# Substitutions in a minibinder against a Mesorhizobium DUF982 protein

The target was a DUF982 domain-containing protein from Mesorhizobium.

Target sequence: MSEFLPLKVKFADGKSMIVGCLTDVELALEGQWRNPEAHAYREALRLVKAAKNGECRPTVAFAAFVTAAGQQRLLQTTSPSAALGIFDIMAASIKQ

Starting minibinder sequence: MKVEVLDVWLLSAVEEEGKKPTVMALFNLEDDEGNTITLLFQMTKDENGNPKIEVDVIVNRKEVSEEEKKKYKDIIDEFAELFIELVKEAAKQ

In silico complex, binder last:
């Protein structure tokens, strides 16, 4: 059972994992990211540590992770339709 | 309240094969005072199999309480309708 929506993440080196809890977020942030200097990535690192220390709610860290992973195109769809995958691509382009 | 949309992510996951499809959307917003507002919508099914939408609201990196959500009701309702439309449109593809 996961505490968050389970998301498939694919790293820059081609490895992948499912992220569904705070521990998974922490492990995913240690993967191969395309830009480890990105503000959103560094913010996610900070907020995961804060959440593990009880300084913020896990949902705050999860939202920061999704933002960071989405900006670097690491998020993958896991099932229903290609339309959702296409939509993810368009969403990433819109924030430019 | 007026907001600018900074990010939109529409994602799906199936928690277990052939069981409970789950869809979420994350909206990162900014108001005219520079506050960041994140709306995290999730669509699941209730005990009767009917769609259920839940929202988490994060303002300036702090999750707001259920009582505080009332202050953001208009924005929540507006983006909930957008979330539903996005899910319907994606499902048609």
């Amino acid at each position: 059972m996961s505490e968050f929506l389970p998301l498939k993440v694919k790293f820059a080196d081609g490895k992948s994992m499912i992220v569904g809890c705070l521990t998974d977020v922490e492990l995913a942030l240690e993967g191969q990211w395309r830009n480890p200097e990105a503000h959103a990535y560094r913010e996610a690192l900070r907020l995961v540590k804060a959440a593990k220390n009880g300084e913020c709610r896990p949902t705050v860290a999860f939202a920061a992770f999704v933002t960071a992973a989405g900006q670097q195109r690491l998020l993958q769809t896991t099932s229903p339709s290609a339309a959702l995958g296409i939509f993810d691509i368009m969403a990433a382009s819109i924030k430019q | 309240m007026k907001v600018e949309v900074l990010d939109v992510w529409l994602l799906s996951a199936v928690e277990e094969e052939g069981k409970k499809p789950t869809v979420m959307a994350l909206f990162n917003l900014e108001d005219d005072e520079g506050n960041t507002i994140t709306l995290l919508f999730q669509m699941t099914k209730d005990e009767n199999g009917n769609p259920k939408i839940e929202v988490d609201v994060i303002v300036n990196r702090k999750e707001v309480s259920e009582e505080e959500k009332k202050k953001y009701k208009d924005i929540i309702d507006e983006f909930a309708e957008l979330f539903i439309e996005l899910v319907k449109e994606a499902a048609k593809q």

Nothing here was measured: the structures were predicted, and each effect on binding reflects a computer model's assessment of the interface.

1. The first candidate changed binder valine 14 to glutamate and aspartate 56 to proline. Predicted affinity decreased sharply, and the starting design remained the baseline. Val14 had made no stable target contact, while Asp56 had rested against target Thr59. The new complex could not be modelled reliably. Proline lacks a backbone NH and may have disrupted the fourth strand, although the glutamate could also have contributed.

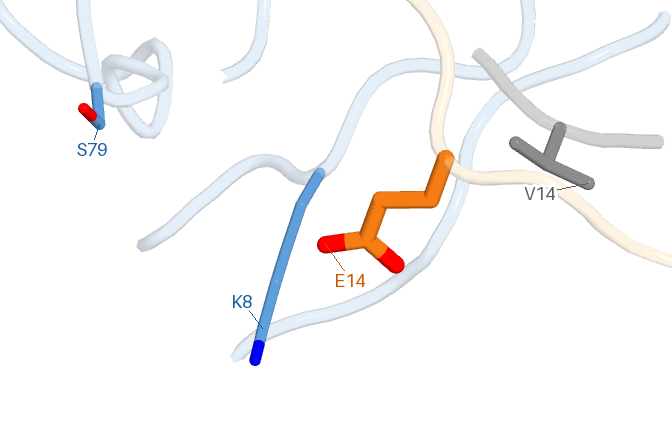
Valine 14 to glutamate near target Lys8 and Ser79, with the old side chain gray, the new one orange and target residues blue. Each close-up shows one of several predicted models, with close polar atoms joined by dashes; some don't hold up in repeat predictions, and the text doesn't count them.

2. Aspartate 7 to glutamate, with lysine 19 to arginine, was expected to enhance affinity, and both entered the baseline. On the binder's first strand, Asp7 had only grazed target Thr67 and Gln71. Glu7, one methylene longer, hydrogen-bonded to that glutamine. Neither residue at loop position 19 engaged the target consistently, so the added reach at position 7 seemed the likelier explanation.

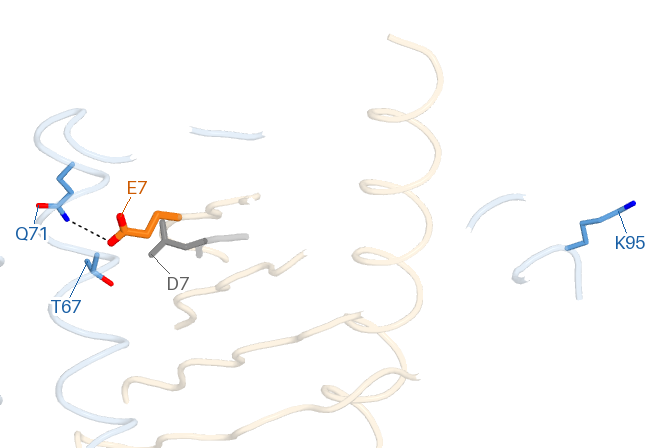
Aspartate 7 to glutamate, with target Thr67, Gln71 and Lys95.

3. This candidate combined arginine 19 to lysine, threonine 38 to isoleucine and lysine 92 to serine. Predicted binding was greatly reduced, and none was kept. Ile38 packed against target Ala63, which threonine had only brushed, but binder Asn28 lost its hydrogen bond to target Thr67. Positions 19 and 92 had no lasting contacts before or after. The new packing may have come at the expense of a more useful polar interaction.

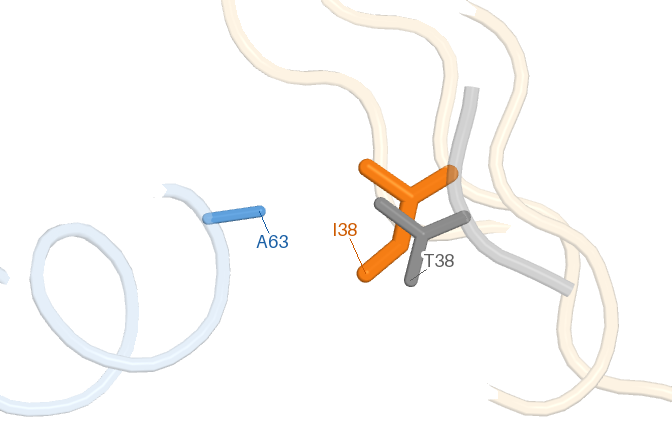
Threonine 38 to isoleucine beside target Ala63.

4. Leucine 10 to phenylalanine and arginine 61 to glutamate left predicted binding essentially unchanged, so the baseline stood. Arg61, in a binder loop, had formed a salt bridge with target Glu43 while lying near the like charge of target Arg46. Glu61 swapped those relationships and still touched target Leu47, plausibly an even trade. Phe10 gave up the leucine's contact with target Thr78.

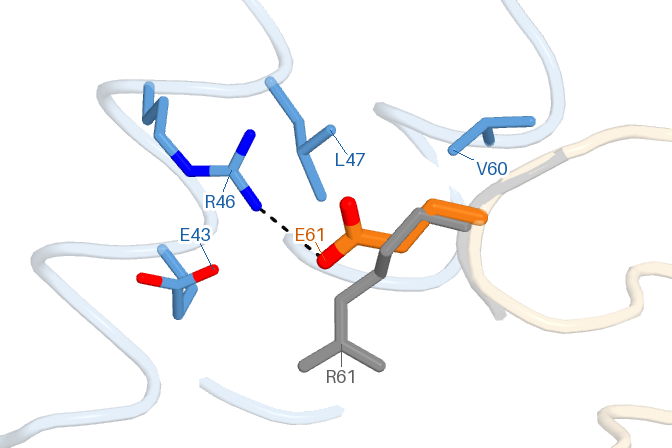
Arginine 61 to glutamate among target Glu43, Arg46, Leu47 and Val60.

5. Changing glutamate 16 to arginine and asparagine 28 to aspartate was expected to hurt, and the pair was dropped. Loop residue 16 stayed against target Pro6 but exchanged a hydrogen bond to target Ser2 for a salt bridge with target Asp24. Asp28 preserved the bond to target Thr67. The binder shifted, also separating its Arg61 from target Arg46. These reasonable-looking contacts did not explain the decline.

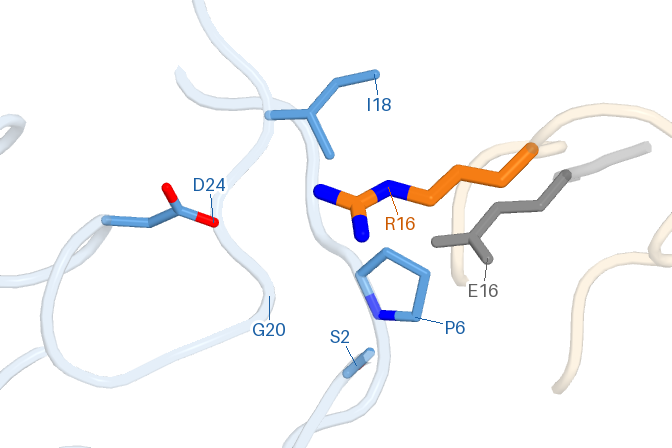
Glutamate 16 to arginine, with target Ser2, Pro6, Ile18, Gly20 and Asp24.

6. With threonine 22 to glutamate and arginine 61 to aspartate, predicted affinity increased, and this candidate became the baseline. Glu22 lay against target Leu5, as threonine had. Asp61 paired with target Arg46, sat near the like charge of target Glu43 and kept touching target Leu47. Glutamate had made the same contacts in candidate 4 without a net gain, so charge reversal alone was an incomplete explanation. The shorter aspartate or the new Glu22 may have mattered.

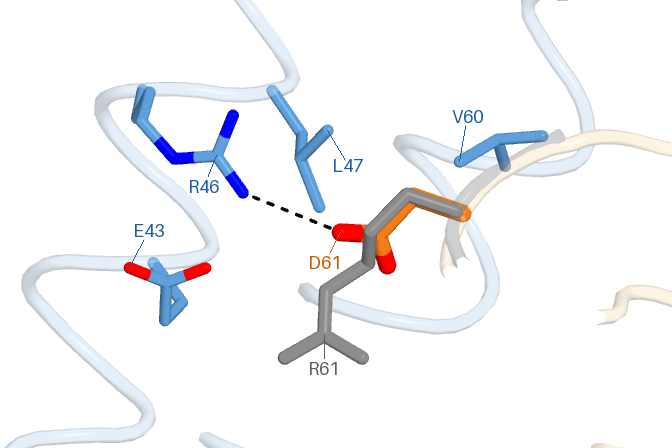
Arginine 61 to aspartate among target Glu43, Arg46, Leu47 and Val60.

7. Alanine 13 to phenylalanine came with glutamate 15 to methionine. Predicted affinity decreased steeply, and neither was retained. Phe13 kept alanine's contacts with target Leu5 and Pro6 and added target Leu7, while Met15 lost a marginal contact with target Ala82. The binder moved, however, breaking the backbone hydrogen bond between its Val14 and target Pro6. The bulky ring may have wedged the two main chains apart.

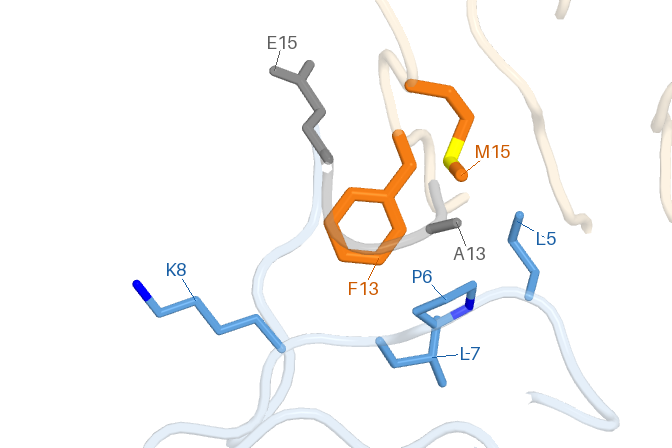
Alanine 13 to phenylalanine and glutamate 15 to methionine near target Leu5, Pro6, Leu7 and Lys8, with the old binder superposed on the new pose.

8. Leucine 11 to valine, alanine 13 to glutamate and arginine 19 to lysine were together expected to reduce affinity greatly, and the baseline held. Binder Leu11 had spanned target Leu7 and Leu75, whereas the shorter valine reached only the former. Glu13 put a charge against nonpolar target Leu5 and Pro6, and Lys19 lost the contact that Arg19 by then made with that proline. Any of these could have hurt, even though the altered pose brought binder Met24 onto target Val66.

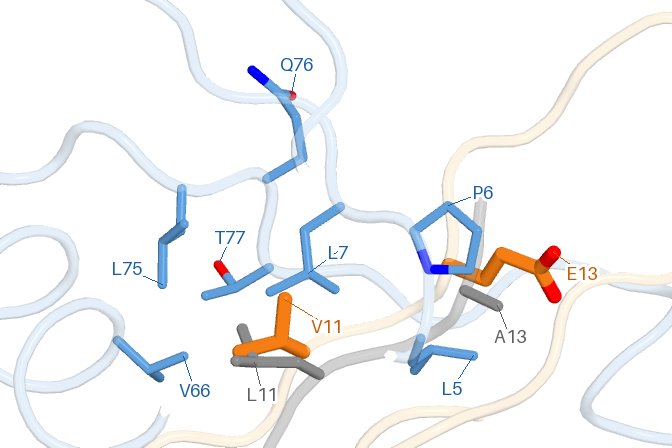
Leucine 11 to valine and alanine 13 to glutamate, with target Leu5, Pro6, Leu7, Val66, Leu75, Gln76 and Thr77.

9. Leucine 11 to glycine was paired with valine 14 to tyrosine. Predicted binding was much reduced, and both were discarded. Gly11 abandoned target Leu7 and Leu75 and merely skimmed target Thr78. Tyr14 kept the backbone bond to target Pro6 and contacts with target Lys8 and Ile18, but lost valine's packing against target Pro6 and Leu7. Binder Met24 reached that leucine instead, apparently too little to replace the missing hydrophobic contacts.

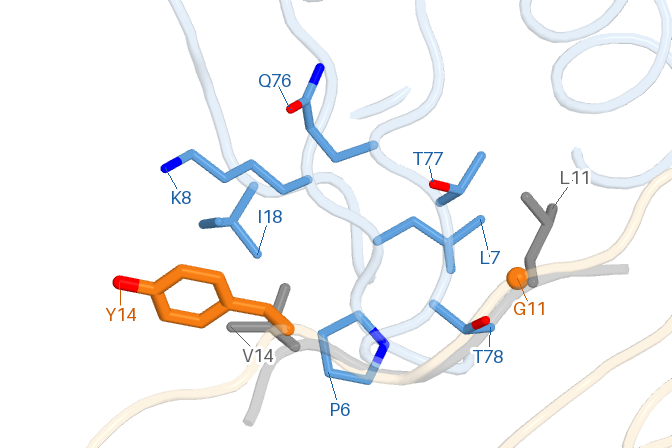
Valine 14 to tyrosine and leucine 11 to glycine, with target Pro6, Leu7, Lys8, Ile18, Gln76, Thr77 and Thr78.

10. Proline 51 to asparagine and valine 87 to glutamine decreased predicted affinity and were set aside. Neither site, on the fourth strand and the helix respectively, held a stable target contact before or after. The pose changed, placing binder Leu86 against target Phe87 and binder Glu89 against target Ala83. The contacts offered no clear cause for the loss.

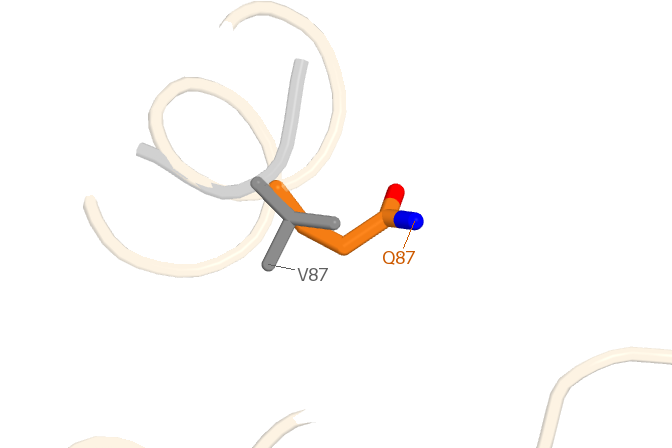
Valine 87 to glutamine, with the old binder superposed on the new pose and no target residue near enough to draw.

11. The next candidate carried leucine 10 to phenylalanine, alanine 13 to leucine and leucine 40 to methionine. It was expected to reduce affinity and was not adopted. Position 10 remained peripheral, Met40 still met target Phe62, and Leu13 kept target Pro6 but lost target Leu5. Although the repositioned binder gained contacts elsewhere, its Val14 lost both target Ile18 and the backbone bond to target Pro6. As in candidate 7, this suggested little room at position 13.

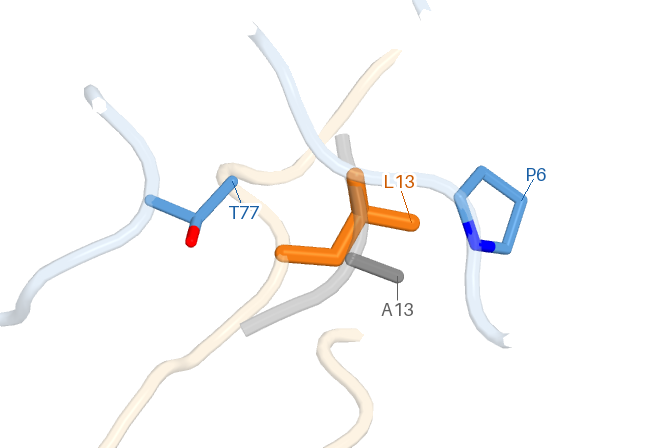
Alanine 13 to leucine near target Pro6 and Thr77, with the old binder superposed on the new pose.

12. Valine 14 to histidine, glutamate 15 to proline and proline 51 to alanine improved predicted binding, and all three joined the baseline. His14 preserved valine's contacts and added packing and a hydrogen bond with target Thr78, which Pro15 only brushed. Where Pro51 had been unengaged, Ala51 lay against target Ser93 and Ile94 and made a backbone hydrogen bond with the serine, perhaps enabled by removing the proline ring. As the pose adjusted, binder Leu10 met target Phe87 and binder Met24 met target Val66. Either new hydrogen bond could have contributed.

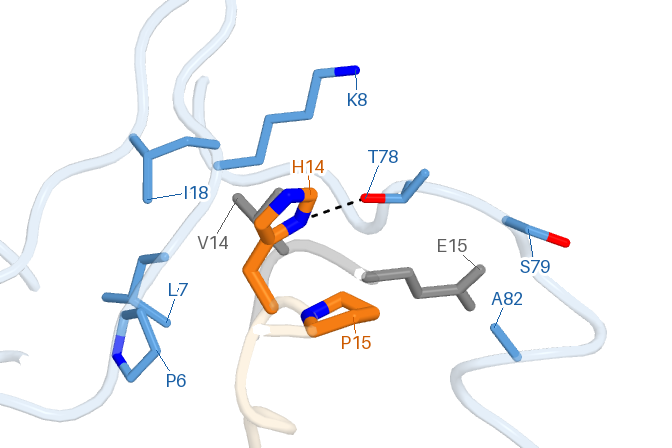
Valine 14 to histidine and glutamate 15 to proline, with target Pro6, Leu7, Lys8, Ile18, Thr78, Ser79 and Ala82.

13. Leucine 26 to tyrosine with methionine 43 to leucine was expected to hurt considerably, so neither went forward. Tyr26 still covered target Ala63 and Val66, but residue 43 left target Met90 and Ile94 for target Ile89. The binder resettled, gaining some first-strand contacts while its Leu10, His14 and Met24 lost packing with target Phe87, Thr78 and Phe62, respectively. Either the larger ring or the loss of methionine's reach could have disturbed the fit.

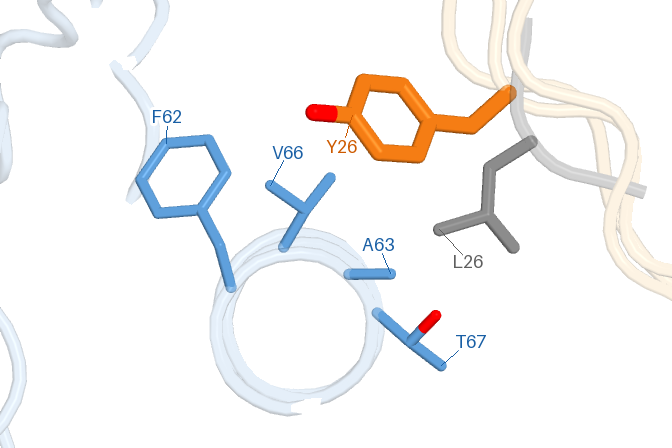
Leucine 26 to tyrosine, with target Phe62, Ala63, Val66 and Thr67.

14. After leucine 11 to glutamine and valine 87 to isoleucine, predicted binding was about the same, and the baseline was retained. Gln11 still spanned target Leu7 and Leu75, suggesting that reach mattered more there than strict hydrophobicity. Ile87 sat against target Met90 and Ala91, as valine did in this baseline. Binder Trp9 picked up target Val66 without evident benefit.

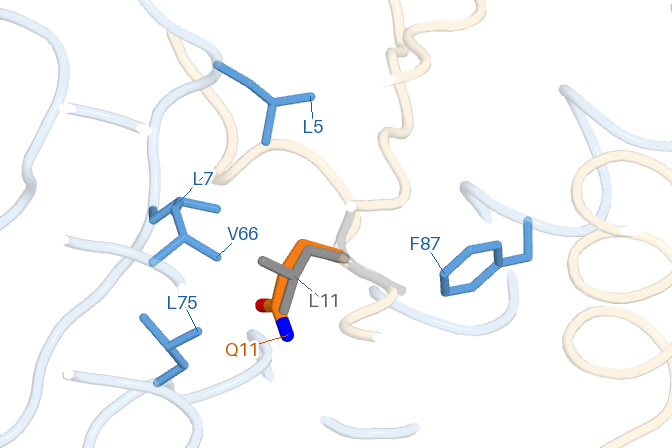
Leucine 11 to glutamine, with target Leu5, Leu7, Val66, Leu75 and Phe87.

15. Glutamate 22 to valine, glutamate 63 to lysine and glutamine 93 to glutamate produced a large decrease in predicted affinity and were rejected. Previously, Glu22 had touched target Leu5, Glu63 had rested on target Arg57, and Gln93 had grazed target Leu84. Lysine beside that arginine might have been repulsive, but no trustworthy arrangement of the complex emerged in which to check this.

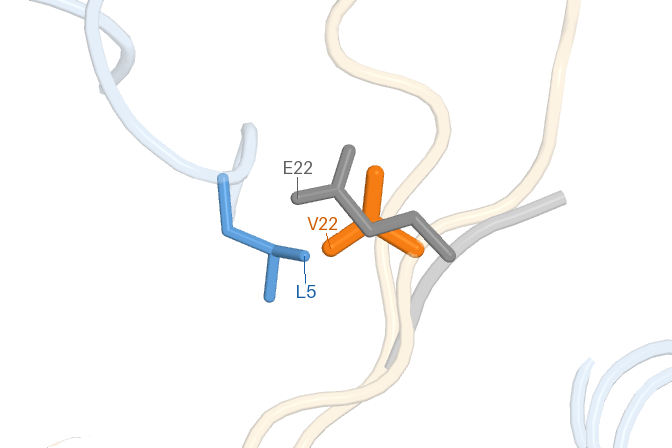
Glutamate 22 to valine near target Leu5, with the candidate superposed on the baseline pose.

16. Leucine 40 to lysine and lysine 88 to glutamate were expected to reduce affinity severely, and the baseline stayed. Leu40, on the third strand, had packed against target Phe62, and helical Lys88 against target Ile94. The candidate's placement was too uncertain to assign contacts. The cost of burying a charge at position 40 was a plausible cause, though inseparable from the charge reversal at 88.

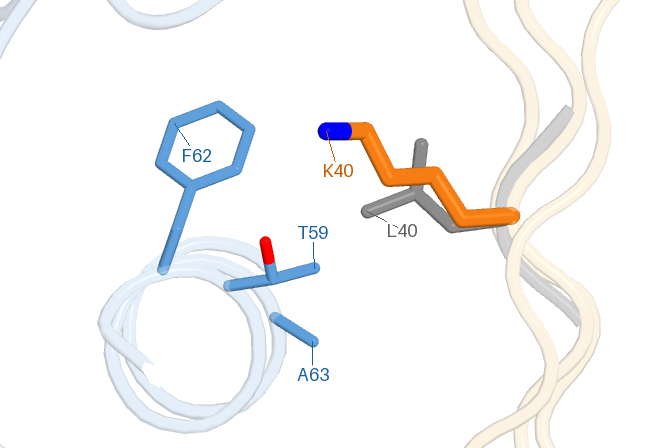
Leucine 40 to lysine near target Thr59, Phe62 and Ala63, with the candidate superposed on the baseline pose.

17. Leucine 11 to glutamine returned alongside glutamate 16 to methionine. Predicted binding was effectively unchanged, and neither was carried forward. Gln11 again held target Leu7 and Leu75, while Met16 made fuller contact with target Pro6 than glutamate had. Binder Trp9, Arg19 and Lys45 gained contacts with target Val66, Ser2 and Ile89, respectively, and binder Met24 left target Val66. Extra contacts evidently did not guarantee a better prediction.

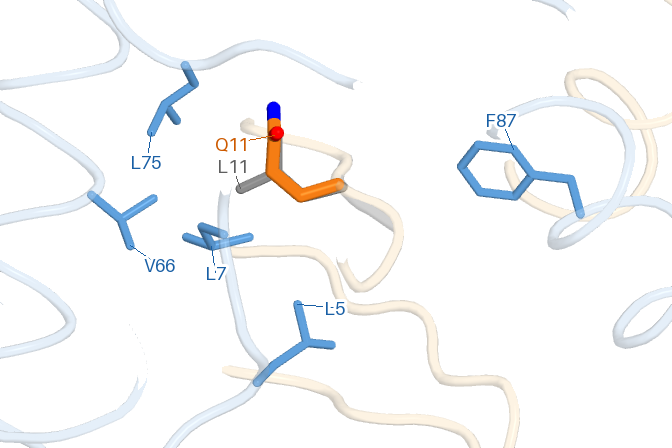
Leucine 11 to glutamine among target Leu5, Leu7, Val66, Leu75 and Phe87.

18. With serine 12 to lysine and glutamate 22 to lysine, predicted binding was strongly reduced, and both were dropped. Small Ser12 had fitted against target Ile86 and Phe87, whereas Lys12 only skimmed target Pro6 and Leu7. Lys22 still touched target Leu5. The binder shifted and formed other contacts, but its Leu10, His14 and Arg19 lost packing with target Phe87, Thr78 and Pro6, respectively. A long, charged chain probably suited the nonpolar surroundings of position 12 poorly, though Lys22 may have shared the blame.

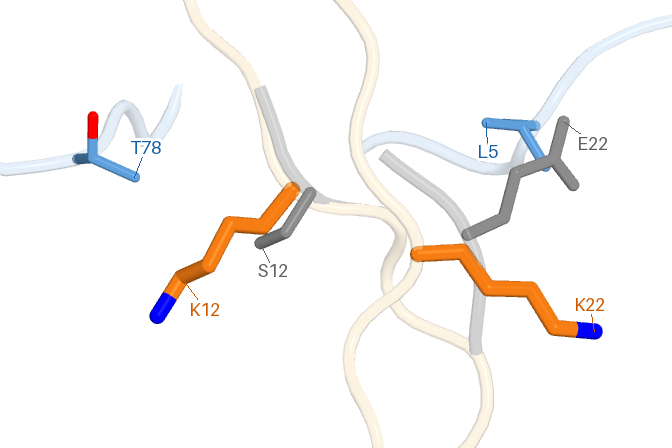
Serine 12 to lysine and glutamate 22 to lysine near target Leu5 and Thr78, with the old binder superposed on the new pose.

19. Leucine 11 to isoleucine and histidine 14 to valine decreased predicted affinity, leaving the baseline in place. Ile11 kept target Leu7 and Leu75. Val14 preserved the backbone bond to target Pro6 and the neighbouring packing, but lost both of histidine's interactions with target Thr78. That supported a role for the histidine, although a penalty from isoleucine's different branching could not be excluded.

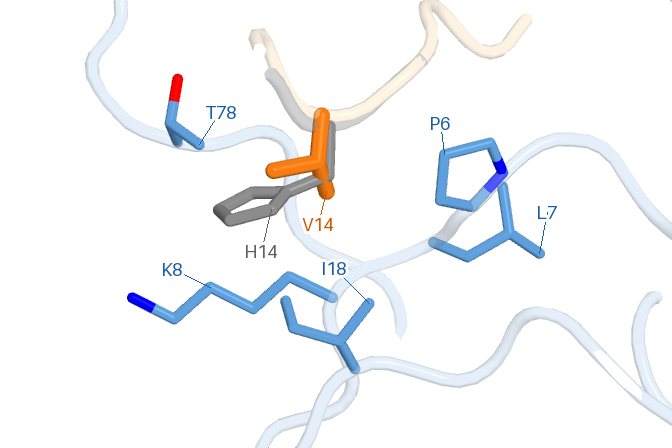
Histidine 14 to valine, with target Pro6, Leu7, Lys8, Ile18 and Thr78.

The best design was candidate 12, with a confidently modelled interface and predicted binding greatly improved over the start. It carried aspartate 7 to glutamate, valine 14 to histidine, glutamate 15 to proline, lysine 19 to arginine, threonine 22 to glutamate, proline 51 to alanine and arginine 61 to aspartate.

Final sequence: MKVEVLEVWLLSAHPEEGRKPEVMALFNLEDDEGNTITLLFQMTKDENGNAKIEVDVIVNDKEVSEEEKKKYKDIIDEFAELFIELVKEAAKQ

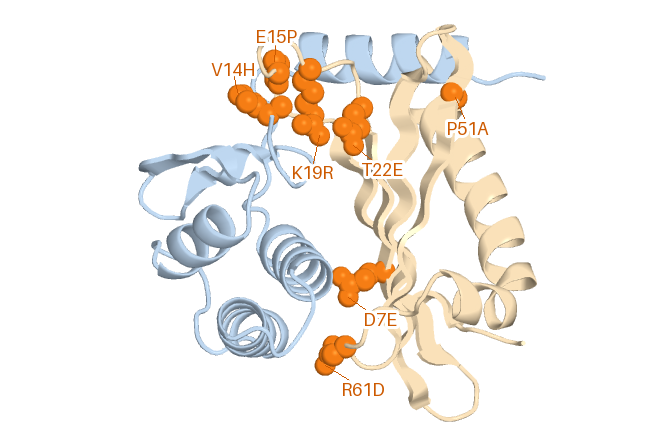
The final complex, with the target pale blue, the binder pale orange and side chains that differ from the start as orange spheres.

The predictions favored a largely nonpolar binder sheet, with Met24, Leu26 and Leu40 covering target Phe62, Ala63 and Val66. Binder position 11 did best with leucine or glutamine, both long enough to span target Leu7 and Leu75. Binder Val23, Met43 and Val87 formed part of a second patch, against target Phe87, Met90 and Ile94.

Around that packing, the predictions favored small residues at binder positions 12 and 13, histidine at 14 bonding to target Pro6 and Thr78, and alanine at 51 pairing with the backbone of target Ser93. Binder Glu7 and Asn28 supplied hydrogen bonds to target Gln71 and Thr67, and binder Asp61 a salt bridge to target Arg46.

Candidates were disfavored when they put bulk at binder positions 12, 13 or 26, a short side chain at 11, lysine at 22, 40 or 63, or proline at 56. Because substitutions always came in groups, each of these preferences remained an inference about predicted binding.